# Minibinder variants against a thioredoxin domain-containing protein

The target is a thioredoxin domain-containing protein from unclassified Candidatus Nanohaloarchaea.

Target sequence: MTHDIDDVGFSAPAVTENDIFEYEFEGEGTTVLAFFPGAFTSVCTEEMCEFRDSLSELNDLGAEVLGVSVDTPFSLNEFREQYNLNFKLVSDNRKEIIDQYNVRTDFLEMGFTGLAQRAIFIVNDGEVVYSQVMDDPENLPDLDDLREALKEFSE

Starting binder sequence: SDEEILELIRQQLDDIIYTNNAAQRKADAIIASGDGDPEEIDQLIELLDMLIGSITALIRFLRRRRNQ

In silico complex, binder last:
Amino acid sequence: MTHDIDDVGFSAPAVTENDIFEYEFEGEGTTVLAFFPGAFTSVCTEEMCEFRDSLSELNDLGAEVLGVSVDTPFSLNEFREQYNLNFKLVSDNRKEIIDQYNVRTDFLEMGFTGLAQRAIFIVNDGEVVYSQVMDDPENLPDLDDLREALKEFSE
Amino acid sequence: SDEEILELIRQQLDDIIYTNNAAQRKADAIIASGDGDPEEIDQLIELLDMLIGSITALIRFLRRRRNQ
């Protein structure tokens, strides 16, 4: 009982180096999509650092990790460098992926509209099979629950 | 392409301006209230962290491009 997402794939700029490149995601294999509201904020930094620190374990469970936000590729690359993030960050600056995954939200108290709600999805062979969507942006996702979910798909 | 890169630079500048305006509005609200509410101050700090990050990102990109 996950998001009803008909097509999980997208094309968007991504960063893993100091360059911008067009990345195509087709959903083959197992991927953890980690949506976050914005680079350089304290909760987003804590979350991405937790994924960084857990990446080896998540890879051993068969998953790659993509961080997704509406920040520009420039900001995402700086964020990745500052915190030594070791996975791809995808720039949804056009806000198409947050609409596709139904995680578009507003943070009007800070004056922002159209940001990514904090969420985790597992996409397995073209299907969304797991999600956590955080109603309160200050709440971190439960990575223990994520690990348990991944074990169910890995063997 | 050069056109795509220039458009990304423009988007970055737009984001910097937008974030600066949000920070200014938050600062004005804090001053008007006179209370120094810690939550409001924390929100201003978050906006300033985003702003510094956005500016730093553009400066570093431009420096690298100049050196190519």

Every structure and outcome here is a computed prediction, with no binding measurements behind it.

## 1. Binder positions 18, 46 and 60

Does p.Tyr18Phe/p.Glu46Ala/p.Arg60Leu reduce the binder's affinity for the target? Yes, sharply in the prediction, so the starting design remains the baseline.

The original side chains hydrogen-bond to the target's Gly111 backbone (Tyr18) and Ser42 (Glu46), and form salt bridges with its Glu78 and Glu81 (Arg60). Their nonpolar replacements cannot do this. No reliable pose emerges, and no single mutation can be blamed.

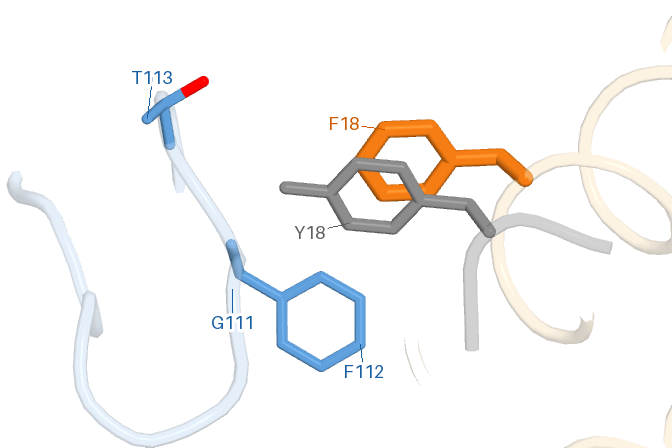
p.Tyr18Phe near target Gly111 and Phe112, with the old side chain gray, the new one orange and target residues blue. In every panel, a dashed line is a polar contact in that particular model; the text goes by what most predictions agree on, which may be fewer bonds.

## 2. Binder position 8

Does the p.Leu8Trp variant still hold onto the target as well as before? No, it is predicted to hold far less well.

In the binder's first helix, Leu8 rests against target Pro73 and Phe74. Tryptophan leaves no convincing pose, probably because its double ring is too large here.

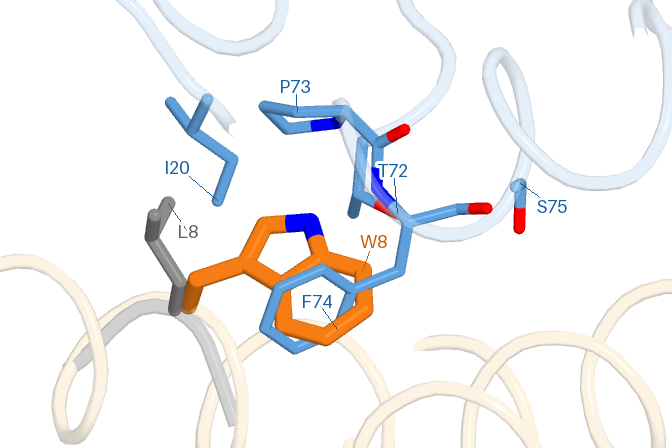
p.Leu8Trp laid onto the earlier design's pose, near target Ile20, Pro73 and Phe74.

## 3. Binder position 54

Would p.Ser54Asn be a gain or a loss for binding? A predicted gain, and it becomes the baseline.

Ser54, in the second helix, only grazes target Phe40 and Ser75. The longer asparagine hydrogen-bonds to Ser75, a likely source of the benefit. Binder Gln11 and Thr19 also gain packing, while Arg64 loses its hydrogen bond to target Asn18.

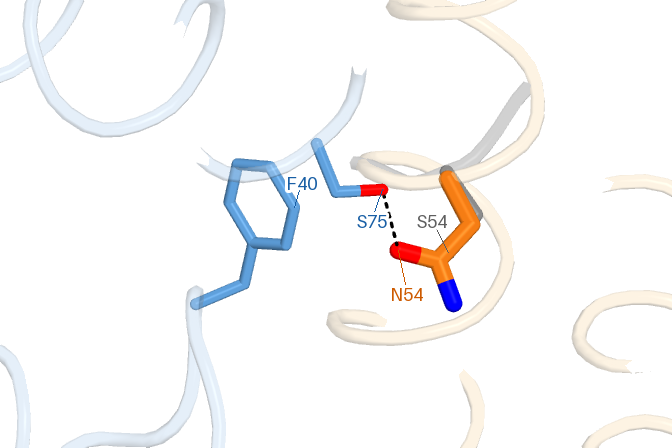
p.Ser54Asn beside target Phe40 and Ser75.

## 4. Binder positions 12, 46 and 54

Compared with the baseline, does p.Gln12Glu/p.Glu46Asp/p.Asn54Thr improve binding? No, predicted binding declines.

Glu12 keeps glutamine's hydrogen bonds to target Thr72 and Ser75 but stops packing on Phe74. Asp46 still bonds to the backbone of target Ser42, though not its side chain. Thr54 gives up the bond to target Ser75. Any of these losses could contribute.

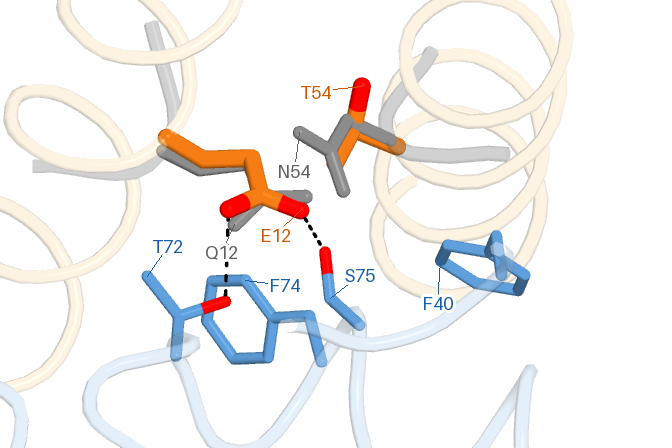
p.Gln12Glu and p.Asn54Thr with target Phe40, Thr72, Phe74 and Ser75.

## 5. Binder position 25

What is the predicted binding consequence of p.Arg25Gln? None.

Arg25 merely brushes target Gly111, and glutamine makes no lasting contact, so there seems little to lose. The baseline keeps arginine.

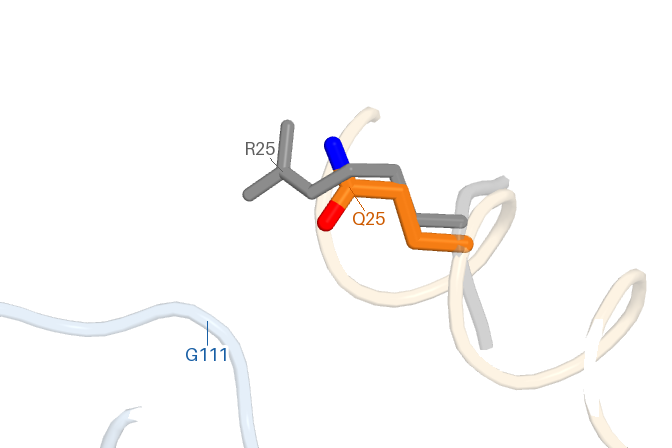
p.Arg25Gln near target Gly111.

## 6. Binder position 18

Does p.Tyr18Leu reduce the binder's affinity? No, it raises predicted affinity and is carried forward.

Tyrosine bonds to the target's Gly111 backbone and packs on Gly111 and Phe112, whereas leucine only skims Phe112. Binder Arg25 gains a hydrogen bond to the target's Met110 backbone, but Thr19, Lys26 and Leu47 lose contacts. These shifts do not explain the gain, though they show that the tyrosine hydroxyl is dispensable.

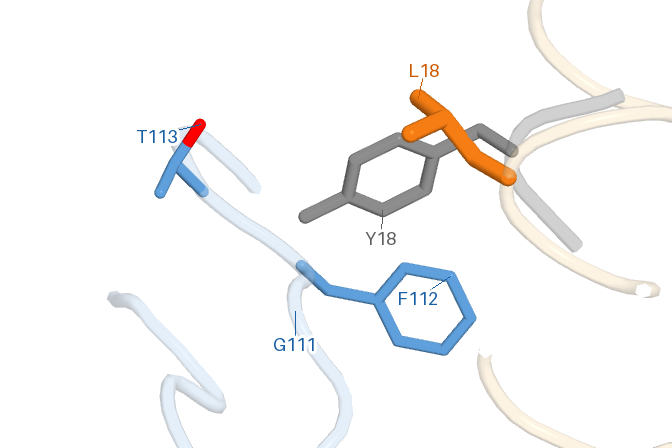
p.Tyr18Leu beside target Gly111, Phe112 and Thr113.

## 7. Binder positions 2, 22 and 63

Does the p.Asp2Glu/p.Ala22Asn/p.Arg63Gln variant hold on as well as before? Yes, and even better in the model, making it the baseline.

Ala22 packs on target Met110 and Phe112. Asparagine packs on Met110 and Gly111 and hydrogen-bonds to their backbone, while binder Arg25 loses its bond there. Positions 2 and 63 have no steady target contact before or after, so Asn22 is the plausible contributor, though it is not tested alone.

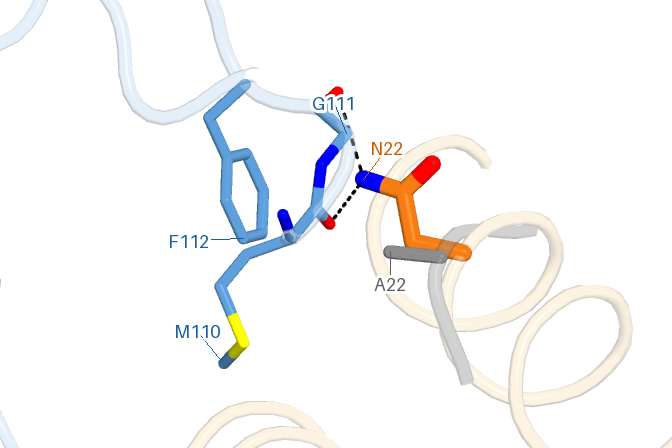
p.Ala22Asn with target Met110, Gly111 and Phe112.

## 8. Binder positions 12 and 50

Would p.Gln12Met/p.Met50Leu be a gain or a loss? A large predicted loss, with no dependable pose.

Methionine cannot reproduce the hydrogen bonds from Gln12 to target Thr72 and Ser75. Branched leucine may fit poorly where flexible Met50 lies against target Thr41 and Phe112. The effects cannot be separated here.

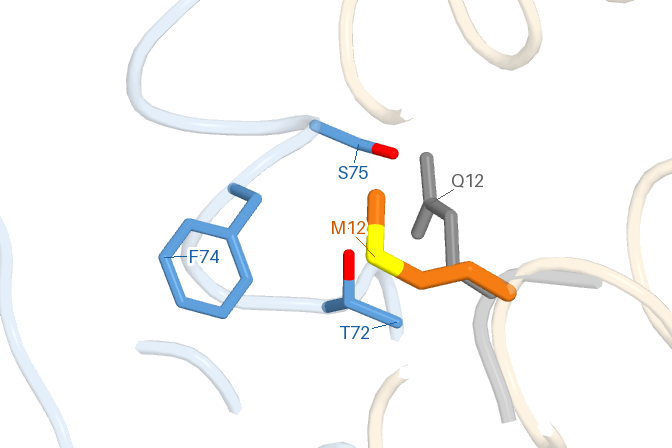
p.Gln12Met near target Thr72, Phe74 and Ser75.

## 9. Binder positions 5, 43 and 57

Against the baseline, does p.Ile5Met/p.Gln43Met/p.Ala57Leu improve binding? No, predicted binding falls steeply, and no pose is trustworthy.

In the baseline, Ile5 grazes target Phe74, Gln43 packs on target Met110, and Ala57 sits against target Phe74 and Glu78. Leucine may crowd a space suited to alanine, but either methionine could also be responsible.

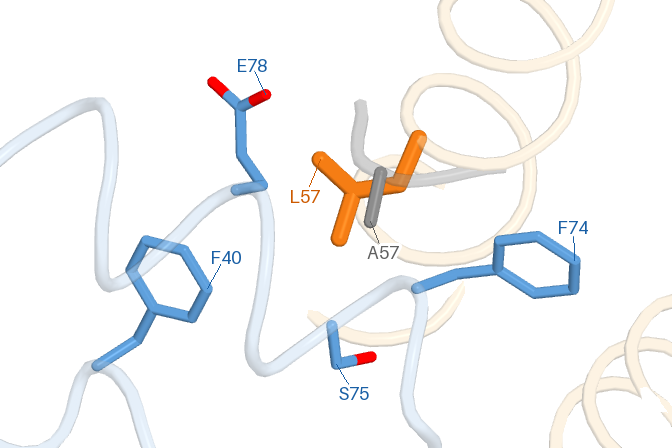
p.Ala57Leu among target Phe40, Phe74, Ser75 and Glu78.

## 10. Binder position 55

What is p.Ile55Thr expected to do to binding? Nothing.

Neither side chain makes steady contact with the target, which probably explains the tolerance. Isoleucine stays.

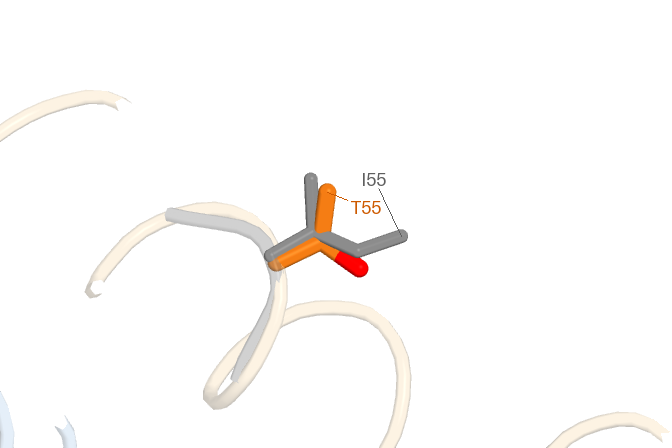
p.Ile55Thr, with no target residue close enough to draw.

## 11. Binder position 12

Does p.Gln12Glu alone reduce affinity? Yes, it lowers predicted affinity.

As in variant 4, hydrogen bonds to target Thr72 and Ser75 persist while packing on Phe74 disappears. A negative charge may be costly to bury beside that aromatic ring, particularly on an acidic target.

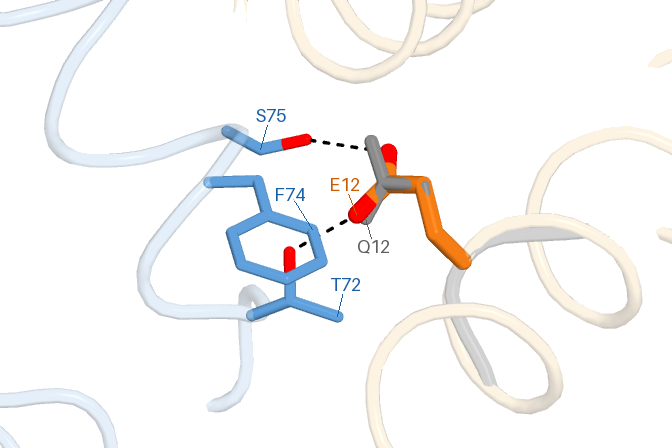
p.Gln12Glu beside target Thr72, Phe74 and Ser75.

## 12. Binder position 47

Does the p.Leu47Gln variant hold on as well as the baseline? No, its modelled hold is weaker.

Leucine packs on target Met110 and Phe112. Glutamine adds a hydrogen bond to the Met110 backbone but leaves Phe112, and binder Gln11 loses contacts too. The new bond apparently cannot repay the lost hydrophobic packing.

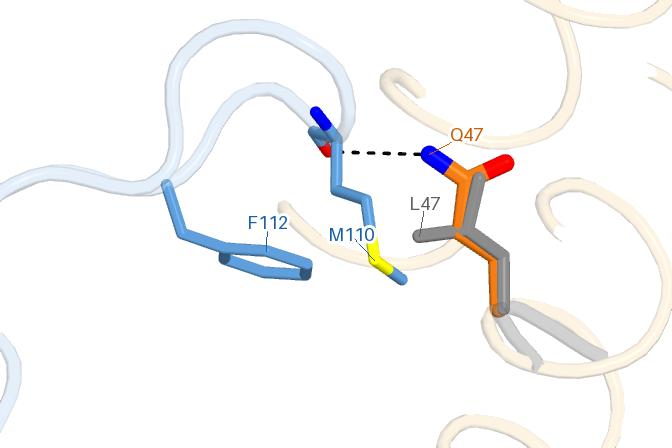
p.Leu47Gln with target Met110 and Phe112.

## 13. Binder position 46

Would p.Glu46Lys be a gain or a loss? A large computed loss.

Glutamate packs on target Thr41 and Ser42 and hydrogen-bonds to Ser42's backbone and side chain. Lysine abandons these for packing on target Met110 and a salt bridge with Glu138. The Ser42 site probably needs a hydrogen-bond acceptor, which lysine's side chain lacks.

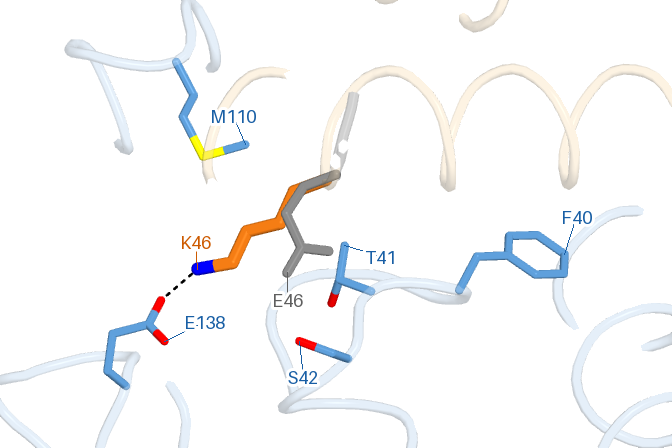
p.Glu46Lys with target Thr41, Ser42, Met110 and Glu138.

## 14. Binder positions 19 and 22

Compared with the baseline, does p.Thr19Ile/p.Asn22Ala improve binding? No, it declines in the prediction.

Ile19 packs on target Phe112, which threonine only grazes. Ala22 also meets Phe112 but forfeits asparagine's bonds to the target's Met110 and Gly111 backbone. Binder Arg25 regains its bond to Met110, while Gln43 and Leu47 stop packing there. This supports a role for Asn22 without isolating it.

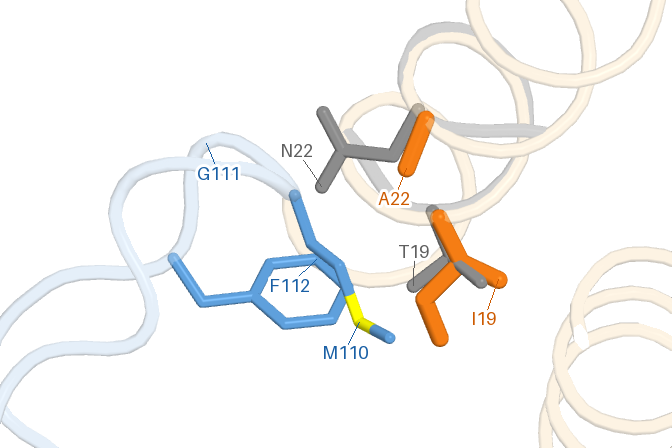
p.Asn22Ala and p.Thr19Ile near target Met110, Gly111 and Phe112.

## 15. Binder positions 1 and 46

What verdict describes the predicted effect of p.Ser1Gly/p.Glu46Asp on binding? Improvement. Both mutations enter the baseline.

Position 1 has no steady target contact either way. The shorter Asp46 keeps the packing on target Thr41 and the Ser42 backbone bond, but loses the bond to Ser42's side chain. Binder Gln11 gains a hydrogen bond to target Asn93. Neither mutation can be credited alone, although Asp46 now looks a less likely cause of variant 4's decline.

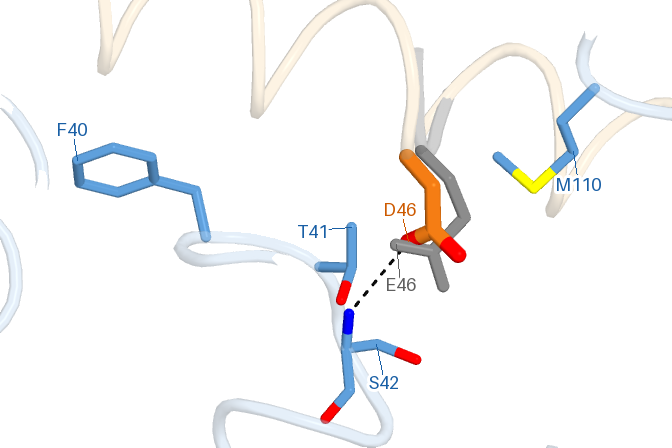
p.Glu46Asp beside target Phe40, Thr41 and Ser42.

## 16. Binder positions 61 and 65

Does p.Phe61Met/p.Arg65Lys reduce affinity? Yes, according to the model.

Met61 still packs on target Phe74, and Lys65 loses arginine's faint touch on target Asn18. Binder Ile9 and Gln11 lose packing, though Arg60 gains a salt bridge with target Glu81. An aromatic ring may suit Phe74 better than methionine does, but the mutations are not separated.

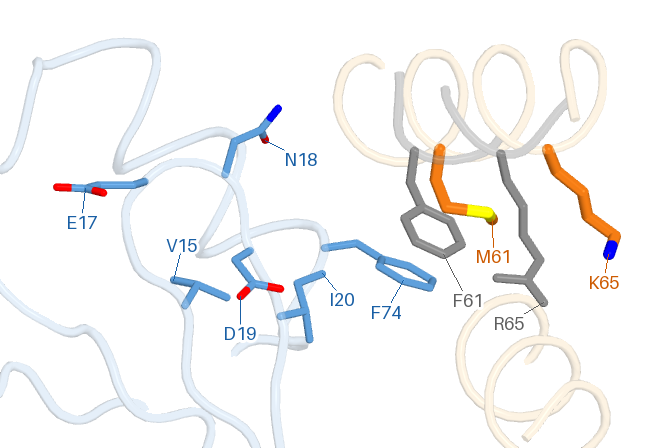
p.Phe61Met and p.Arg65Lys near target Asn18, Ile20 and Phe74.

## 17. Binder positions 47 and 61

Does the p.Leu47Phe/p.Phe61Ile variant hold on as well as before? No, it is predicted to hold less well.

Both positions keep their target partners: Met110 and Phe112 for position 47, Phe74 for position 61. However, binder Gln12 stops packing on target Thr72 and Phe74, and Gln11 on Asn93, while Asp46 gains a bond to Ser42. Altered hydrophobic shapes may shift how the helices sit.

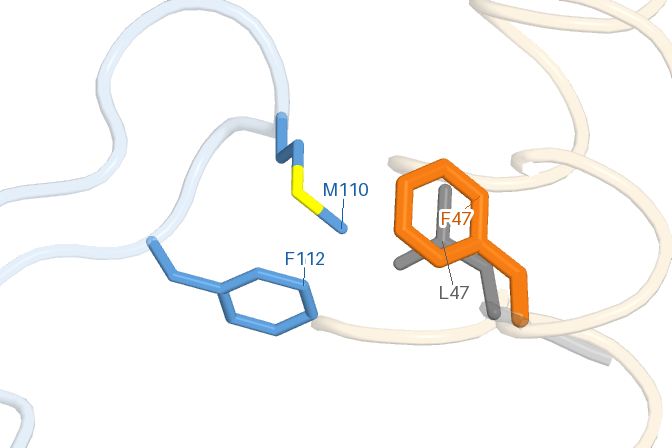
p.Leu47Phe with target Met110 and Phe112.

## 18. Binder position 60

Would p.Arg60Lys be a gain or a loss? Neither, in the prediction, so arginine stays.

Lysine preserves the packing and salt bridge with target Glu78, suggesting that either long, positive side chain serves.

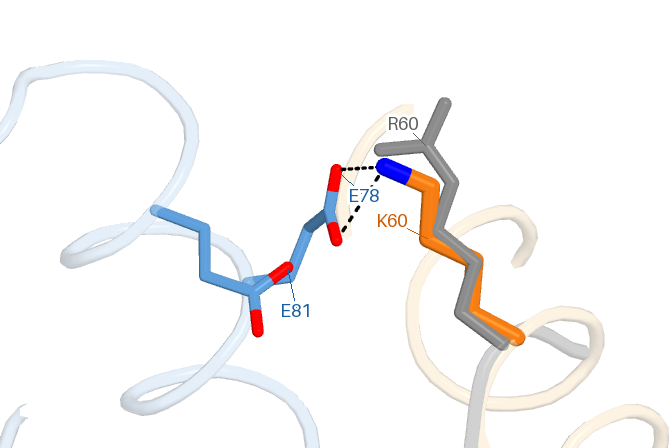
p.Arg60Lys near target Glu78 and Glu81.

## 19. Binder positions 12 and 58

Relative to the baseline, does p.Gln12Met/p.Leu58Tyr improve binding? No, predicted binding declines.

Met12 packs on target Thr72 and Phe74 but lacks glutamine's hydrogen bonds. Tyr58 loses leucine's contact with target Phe74, and binder Ile9 and Ala57 also come off that ring. Either mutation could be responsible. A pose survives, so Met12 alone may not explain variant 8.

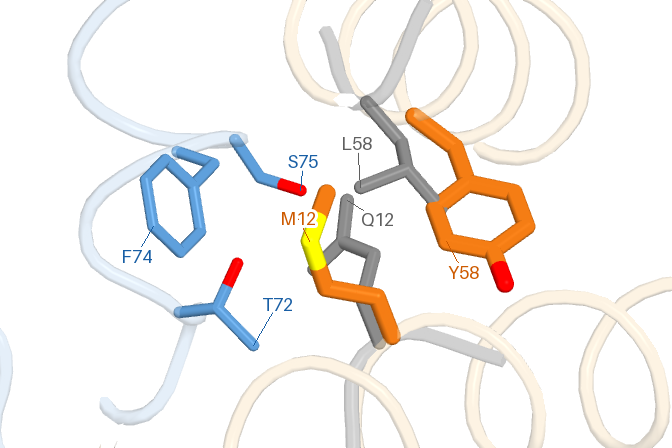
p.Gln12Met and p.Leu58Tyr with target Thr72, Phe74 and Ser75.

## The resulting design

Variant 15 is the best overall, with a confidently modelled interface and far better predicted binding than the start. It carries p.Ser1Gly/p.Asp2Glu/p.Tyr18Leu/p.Ala22Asn/p.Glu46Asp/p.Ser54Asn/p.Arg63Gln.

Final binder sequence: GEEEILELIRQQLDDIILTNNNAQRKADAIIASGDGDPEEIDQLIDLLDMLIGNITALIRFLQRRRNQ

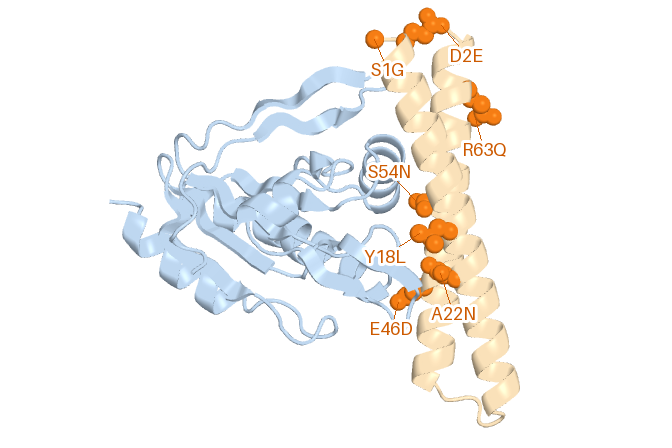
The final complex, with the target pale blue, the binder pale orange and side chains that differ from the start as orange spheres.

## What this target wants from a binder

The predictions favor closely fitted hydrophobic side chains on two patches. Binder Leu8, Ile9, Ala57, Leu58 and Phe61 surround target Phe74, while Leu18, Leu47 and Met50 cover target Phe112, with Leu47 also reaching Met110.

Around these patches they favor neutral amides: binder Gln12 for target Thr72 and Ser75, Asn54 for Ser75, and probably Asn22 for the Met110 and Gly111 backbone. They also favor an acidic residue at binder position 46, facing target Ser42, and accept arginine or lysine at position 60, facing target Glu78.

They argue against tryptophan at binder position 8, glutamate at 12, lysine at 46 and glutamine at 47. Changes at 50, 57, 58 and 61 also call for caution, though the evidence there comes only from combined mutations.